User: A histidine lies among arginines on a strand of the flagellin biosynthesis protein FlgD, from Bacteroidota. What does an 81-residue minibinder need at this site?

Target sequence: MKLLGKIVALLGICFITQAHSPLAIGNTSSSINTPPVTYKCLIQMMNYTGERAYVVVSLVDPNGDYVKTLYVQGDDKEWFPDLKNWWSFSNGSSESIDAITGATIGNGQRNIISLSFDQSQVDSGYTIRFESAVENQEYYAIDAEVAIESATIRNTVNGKGYIRHIRMMPN

Starting binder: MEEWEEVLVEVPDDVTNEELAMDMALIFAALVLGDNGDNIIIDLEVAKRDDEYIVFKPKDPKSKYEIAFRKSDKKFFYRKV

Computed backbone of the complex, before any changes:
């Protein structure tokens, strides 16, 4: 055998090297080895009247389709269907959100969360969508939307509903 | 008390009032001091203000730092106290 690539096969074991033809192998793992981009995201709520808000933060592609959930501010799953557009996506997907779910956010409060996304999604038409709902009140399918554009992502974005404003800064 | 050190991060031009300055100070505290997990613990209040500066301090007396905002050029500073 001239090709050491065959040894890889034995390996069911490891993948060394190669495969895929990429011949790759070498390689390991792919061009997607670029580390994710991370931001601190401040969410400041309006002093609205009512119960504590559910807020969901989603990554949205250039076509307006949900890619994945980034964070959920609200841990009682009974109320997730009130976040109607997001729930249609999340309930129909295989994503797990347990590790990215936190408490609801109260009126007038602010919270700082960490968000991560791929470097390839910067300056590529992606957005971060903030949806919000309060028990017995209106649902905002787009309370705020932040373009993932390096020139503007750090600017304040004002909300349209229960969110007063959003601010993001890179880690 | 240590001397003031500038936070070397570009501050967006829309930081035009005390509320937005406090928002930035909260973010800088989270960035400088590390991730605080649930973050509700970082809560700031105005320690002093004058025509040139607004100084923020943590409400938690065990946290020993201050963050200052200079209005004239929108720069931030921090120090341990």
């Amino acid at each position: 055998m001239k090709l050491l690539g065959k040894i890889v096969a034995l390996l069911g074991i490891c993948f060394i090297t190669q495969a895929h033809s990429p011949l790759a192998i070498g390689n390991t793992s792919s061009s997607i080895n670029t580390p994710p981009v991370t931001y601190k995201c401040l969410i400041q709520m309006m002093n609205y009247t009512g119960e504590r808000a559910y807020v969901v933060v989603s990554l949205v592609d250039p076509n307006g389709d949900y890619v994945k959930t980034l964070y959920v501010q609200g841990d009682d799953k009974e109320w997730f269907p009130d976040l109607k557009n997001w729930w249609s996506f999340s309930n129909g997907s295989s994503e797990s959100i347990d590790a990215i779910t936190g408490a609801t956010i109260g009126n007038g409060q602010r919270n700082i969360i960490s968000l991560s996304f791929d470097q390839s999604q910067v300056d590529s038409g992606y957005t971060i969508r903030f949806e919000s709902a309060v028990e017995n009140q209106e649902y905002y399918a787009i309370d705020a939307e932040v373009a993932i554009e390096s020139a503007t992502i750090r600017n304040t974005v004002n909300g349209k509903g229960y969110i007063r404003h959003i601010r993001m800064m890179p880690n | 008390m240590e001397e003031w050190e500038e936070v070397l991060v570009e501050v967006p031009d829309d930081v035009t009032n005390e509320e937005l300055a406090m928002d930035m100070a909260l973010i800088f505290a989270a960035l400088v001091l590390g991730d605080n997990g649930d973050n509700i613990i970082i809560d700031l209040e105005v320690a002093k203000r004058d025509d040139e500066y607004i100084v923020f301090k943590p409400k938690d007396p065990k946290s020993k730092y201050e963050i200052a905002f200079r209005k004239s050029d929108k720069k931030f500073f921090y120090r341990k106290v």

Reply: We can compare each mutant with the working design, the best so far. All structures and binding effects here are inferred by computation, not measured.

User: Binder Asn39, in strand 1, grazes target Asn111, Ile112 and Ile113. Is N39S an upgrade?

Reply: No, it's predicted to be a sideways move, so the start stays. Serine hydrogen-bonds to target Asn111 and binder Asp38 pairs backbones with target Ser114, without evident benefit.

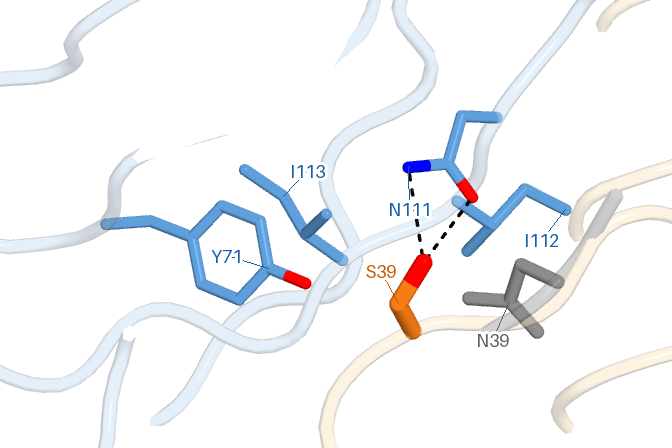
N39S near target Asn111, Ile112 and Ile113, with the old side chain gray, the new one orange and target residues blue. Each close-up shows one of several predicted models, with close polar atoms joined by dashes; the text follows the consensus of the predictions, so the two can differ.

User: Binder Asp23, in helix 1, touches target Leu42 and hydrogen-bonds to His165. Will D23F bind worse?

Reply: Yes, far worse in the predictions, with no reliable pose. A bulky ring probably cannot replace that small polar group.

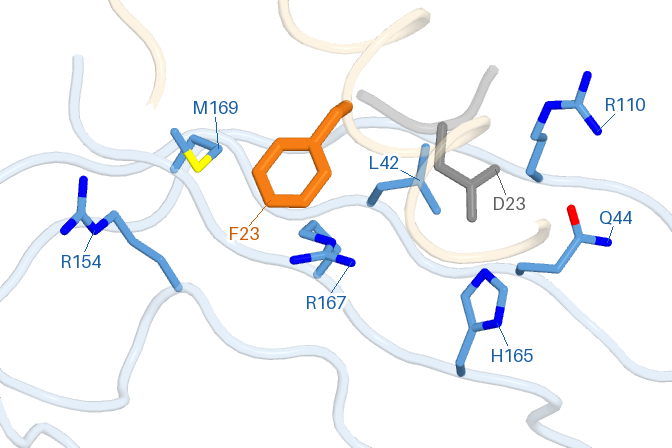
D23F overlaid on the earlier pose, near target Leu42 and His165.

User: Binder loop residue Asp14 hydrogen-bonds to target Thr156 and forms a salt bridge with Arg167. Should D14Y+D23Y, also replacing the His165 partner, enter affinity maturation?

Reply: No; it severely undermines predicted binding, and the pose is unresolved. Losing two acids beside a basic patch may be why, though their effects aren't separated.

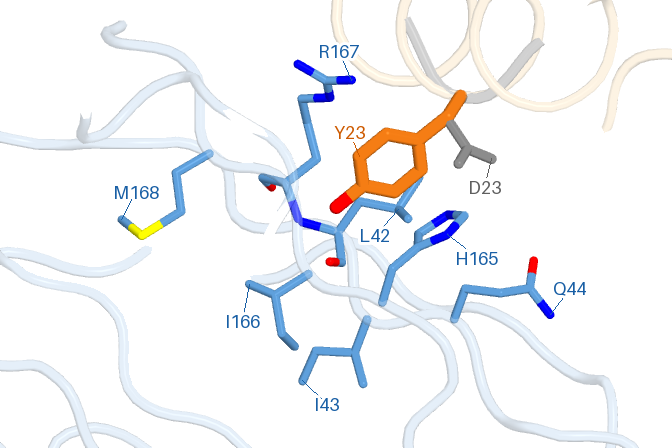
D23Y overlaid on the earlier pose, near target Leu42, His165 and Arg167.

User: Binder loop residue Val15 just brushes target Arg167. Does V15K improve complementarity?

Reply: No, modelled binding worsens greatly, with no dependable pose. Lysine's positive charge may repel that arginine.

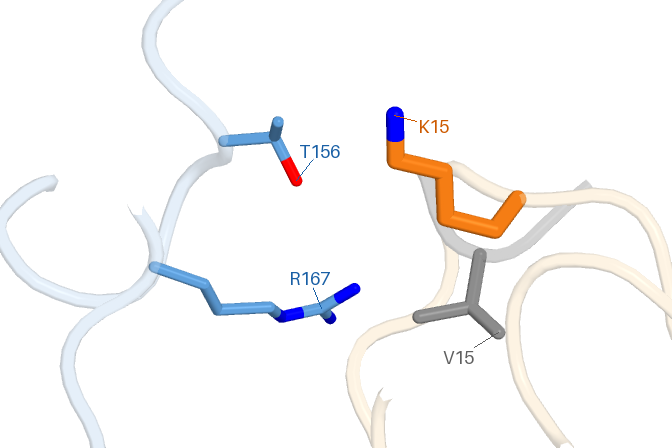
V15K near target Thr156 and Arg167.

User: Binder loop residue Asp35 forms a salt bridge with target Lys40. Does D35F make the binder stickier?

Reply: Yes, it's predicted to be stickier and joins the working design. A backbone hydrogen bond to Lys40 replaces the bridge, which doesn't readily explain the gain.

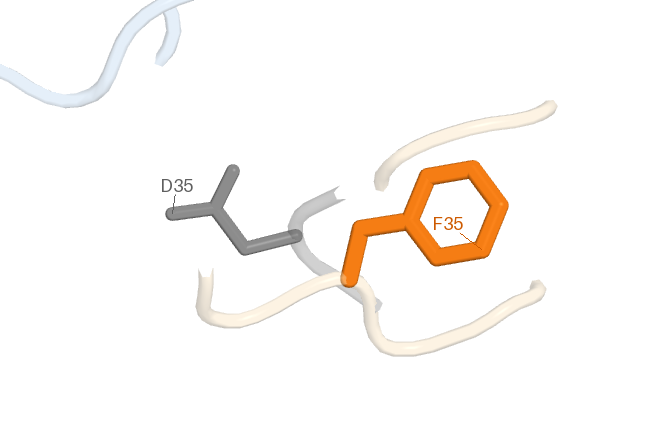
D35F, with no target residue close enough to draw.

User: Binder loop residue Glu3 skims target Lys6. How does E3A compare?

Reply: It's expected to bind comparably and isn't kept. Alanine makes no lasting target contact, suggesting the original touch matters little.

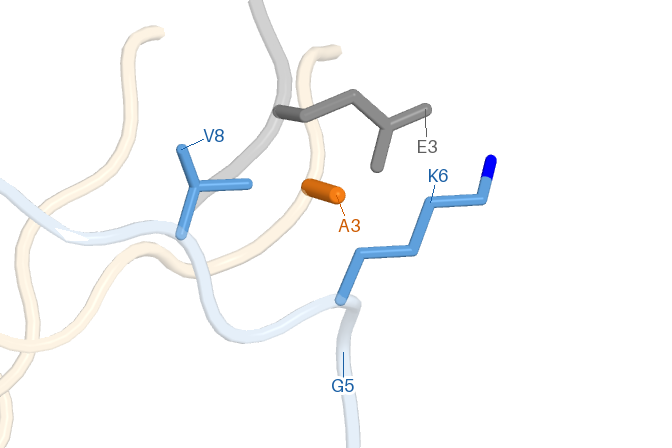
E3A near target Gly5, Lys6 and Val8.

User: Binder Ile27, in helix 1, rests against target Leu42, Arg167 and Met169. Is I27V an upgrade?

Reply: No, it's a large predicted downgrade, without a trustworthy pose. Valine is just one carbon smaller, so this spot probably needs precise filling.

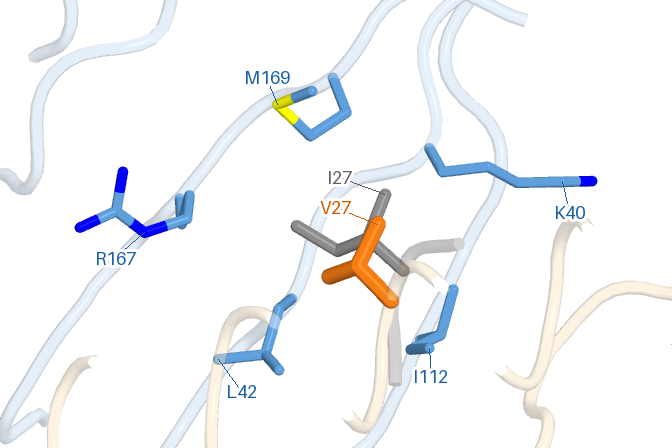
I27V near target Leu42, Arg167 and Met169.

User: Binder Ile40, in strand 1, pairs backbones with target Ile112, while binder Phe77, in strand 4, touches target Ile7. Will I40T+F77M bind worse?

Reply: Yes, computed binding is worse. Threonine keeps the pairing, but methionine loses Ile7. Reduced hydrophobic packing at either position could be responsible.

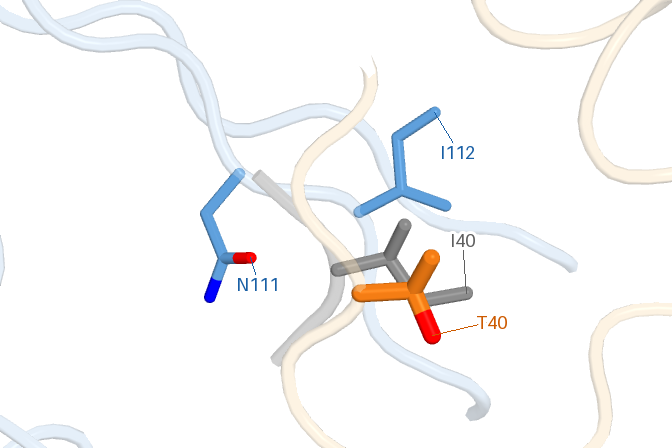
I40T near target Asn111 and Ile112.

User: Binder loop residue Asp38 leans on target Tyr71. Should D38S go into affinity maturation?

Reply: It's optional; predicted binding seems unaffected, and it's left out. Serine keeps that contact and adds a backbone hydrogen bond to Tyr71, perhaps offset by binder Asn39 losing bonds to target Gln73 and Ile112.

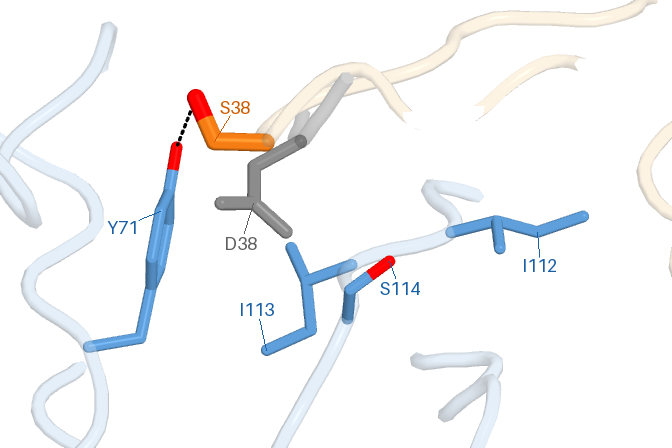
D38S near target Tyr71 and Ser114.

User: Binder Asp23 now forms a salt bridge with target Arg110, besides meeting Leu42 and His165. Does D23V improve the fit?

Reply: No, predicted binding worsens sharply, and no clear pose emerges. Since compact valine fares like phenylalanine, the missing carboxylate likely matters more than size.

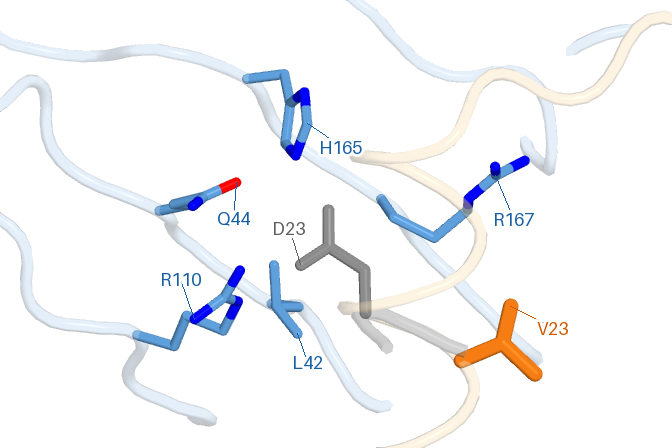
D23V overlaid on the earlier pose, near target Leu42, Arg110 and His165.

User: Back at binder Glu3, lightly touching target Lys6, does E3P make it stickier?

Reply: No, it's modelled as about equally sticky, so glutamate stays. Proline holds no steady contact, again suggesting a peripheral position.

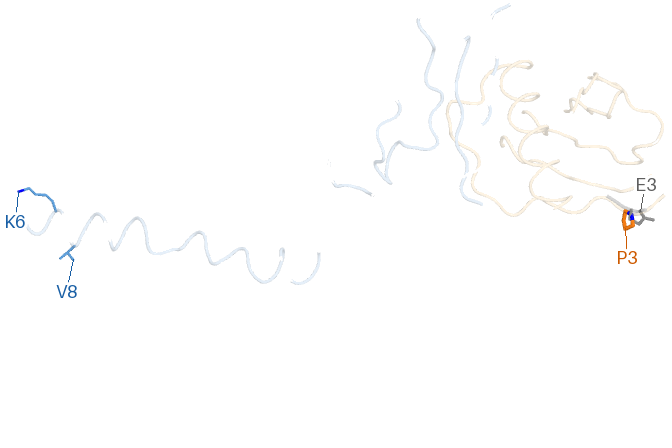
E3P near target Lys6 and Val8.

User: Binder Leu26, in helix 1, contacts target Leu42, Arg110 and Ile112, and binder Asp38 meets target Tyr71. How does L26T+D38N compare?

Reply: It's predicted to bind far better, and both substitutions carry forward. Threonine keeps leucine's partners, while asparagine retains Tyr71, reaches target Ile113 and hydrogen-bonds to the Ser114 backbone. Binder Leu20 also settles against target Thr156 and His165, though binder Asp23 loses its packing with His165. The broader contact may explain the gain, but neither substitution can be credited alone.

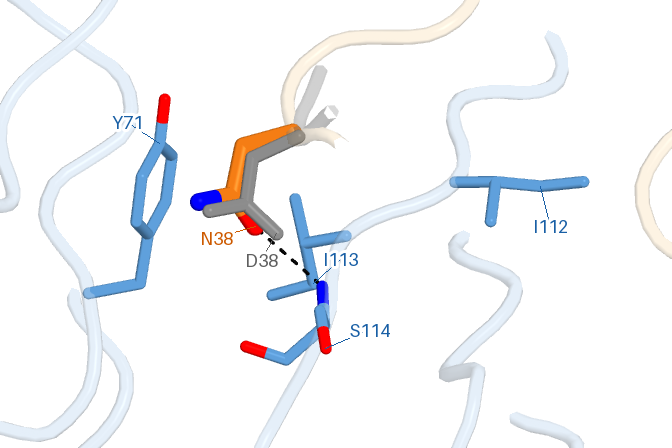
D38N near target Tyr71, Ile113 and Ser114.

User: Binder Asn39 now hydrogen-bonds to target Gln73 and Asn111 and pairs backbones with Ile112. Is N39Y an upgrade?

Reply: No, it's a computed sideways move and isn't adopted. The pose shifts, laying tyrosine against target Tyr71, Gly102, Asn111 and Ile113. The new packing may merely balance the lost hydrogen bonds.

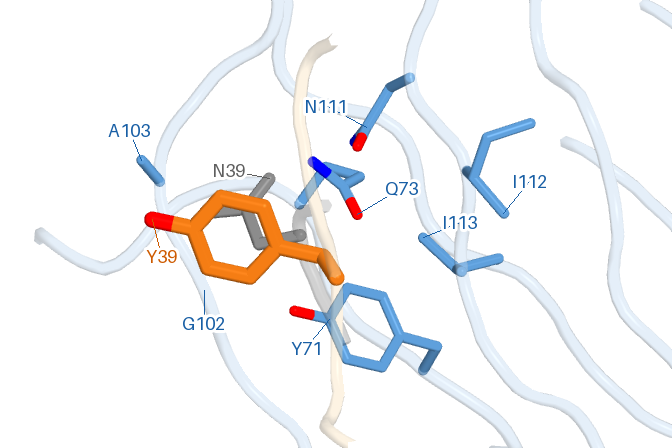
N39Y near target Tyr71, Gly102, Asn111 and Ile113.

User: Binder loop residue Pro12 sits against target Arg154 and Met169, and binder Ile42, in strand 1, grazes target Arg110. Will P12Y+I42F bind worse?

Reply: Yes, far worse by prediction. Tyrosine keeps proline's partners and phenylalanine reaches target Ile112, but binder Glu19 loses target Gln44, and binder Leu20 loses target Thr156 and His165. Either ring might be unseating the helix.

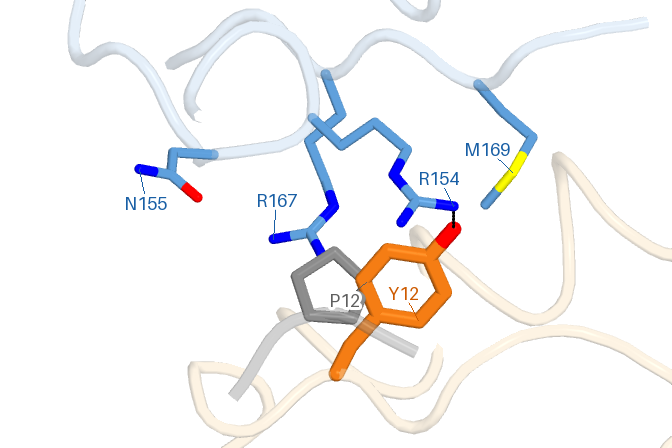
P12Y near target Arg154 and Met169.

User: Binder Met24, in helix 1, lies against target Arg167 and Met169. Does M24A belong in affinity maturation?

Reply: No; it's expected to weaken binding greatly. Alanine scarcely reaches Arg167 and loses Met169, probably leaving a gap.

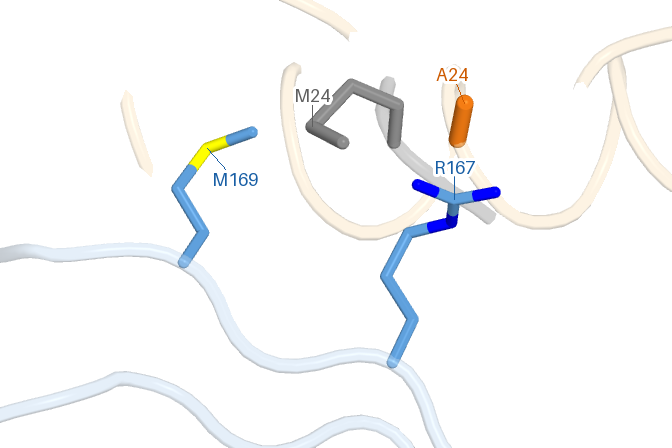
M24A near target Arg167 and Met169.

User: Binder loop residue Asp50 has no persistent target contact. Does D50M improve complementarity?

Reply: No, modelled binding worsens. Methionine finds no steady partner either, and binder Glu19 loses its hydrogen bond to target Gln44. The local contacts don't explain this.

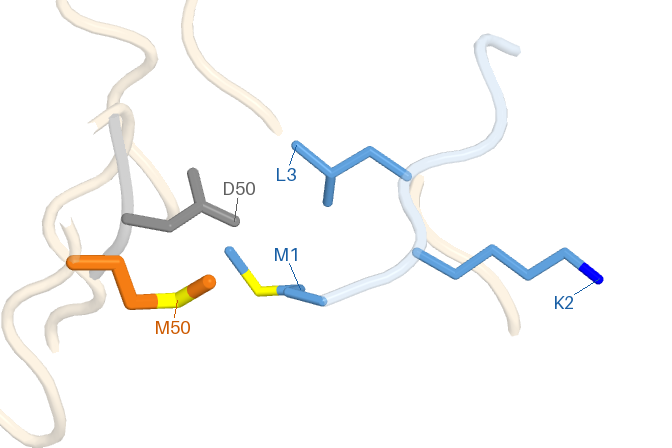
D50M near target Met1, Lys2 and Leu3.

User: I27R+D50L changes that same loop position and the isoleucine facing target Leu42, Arg167 and Met169. Is this mutant stickier?

Reply: No, it's predicted to be much less sticky. The pose shifts, arginine meets target Lys40 and Met169, and binder loop contacts with target Arg154 and the Thr156 backbone are lost. A positive charge probably suits this greasy, basic patch poorly, though D50L may contribute.

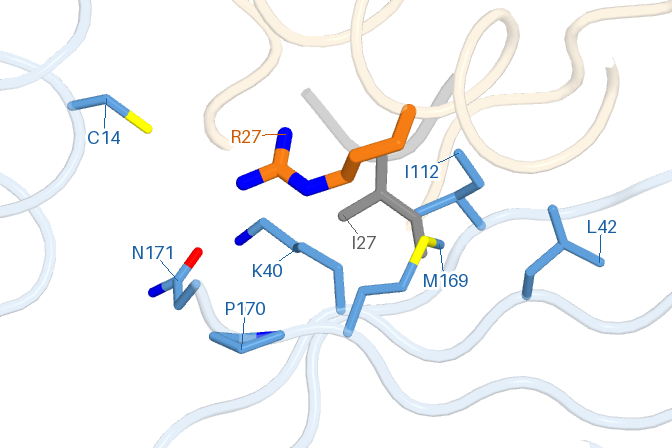
I27R near target Lys40, Leu42 and Met169.

User: With binder Asn39 bonded to target Gln73, Asn111 and Ile112, how does N39S compare on the present working design?

Reply: It's predicted to bind better and is kept. Serine hydrogen-bonds to target Tyr71 and nestles against it and Ile113. Binder Ala30 and Phe35 gain target Ile112, although Phe35 gives up its bond to Lys40. Since N39S is neutral in the starting design, its benefit probably depends on the intervening substitutions.

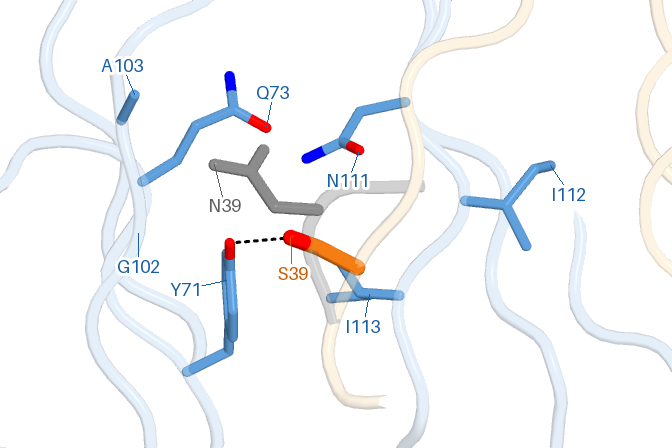
N39S near target Tyr71, Asn111 and Ile113.

User: Which design ranks highest overall?

Reply: The one carrying L26T+D35F+D38N+N39S, with a confidently modelled interface and far better predicted binding than the start.

Its sequence: MEEWEEVLVEVPDDVTNEELAMDMATIFAALVLGFNGNSIIIDLEVAKRDDEYIVFKPKDPKSKYEIAFRKSDKKFFYRKV

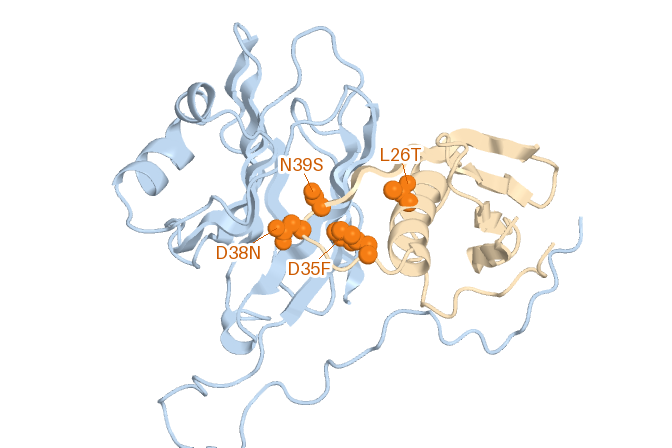
The final complex, with the target pale blue, the binder pale orange and side chains differing from the start as orange spheres.

User: What does this target want from a binder?

Reply: The predictions favor a helix combining acids with closely fitted hydrophobic side chains. Binder Asp23 engages target Arg110 and His165, while binder Met24 and Ile27 together cover target Leu42, Arg167 and Met169. Binder Glu10, Asp14 and Glu19 pair with surrounding arginines, though none is tested alone.

Beside the helix, binder Ile40 and Ile42 pair backbones with a target strand. Here the predictions favor phenylalanine at binder position 35 and small polar residues near target Tyr71 and Ser114: Asn38, introduced together with helical Thr26, and Ser39 in that setting. Binder position 3 appears tolerant.

They disfavor hydrophobic replacements for binder Asp23 or Asp50, smaller side chains at 24 or 27, positive charge near target Arg167, and the combinations P12Y+I42F and I40T+F77M.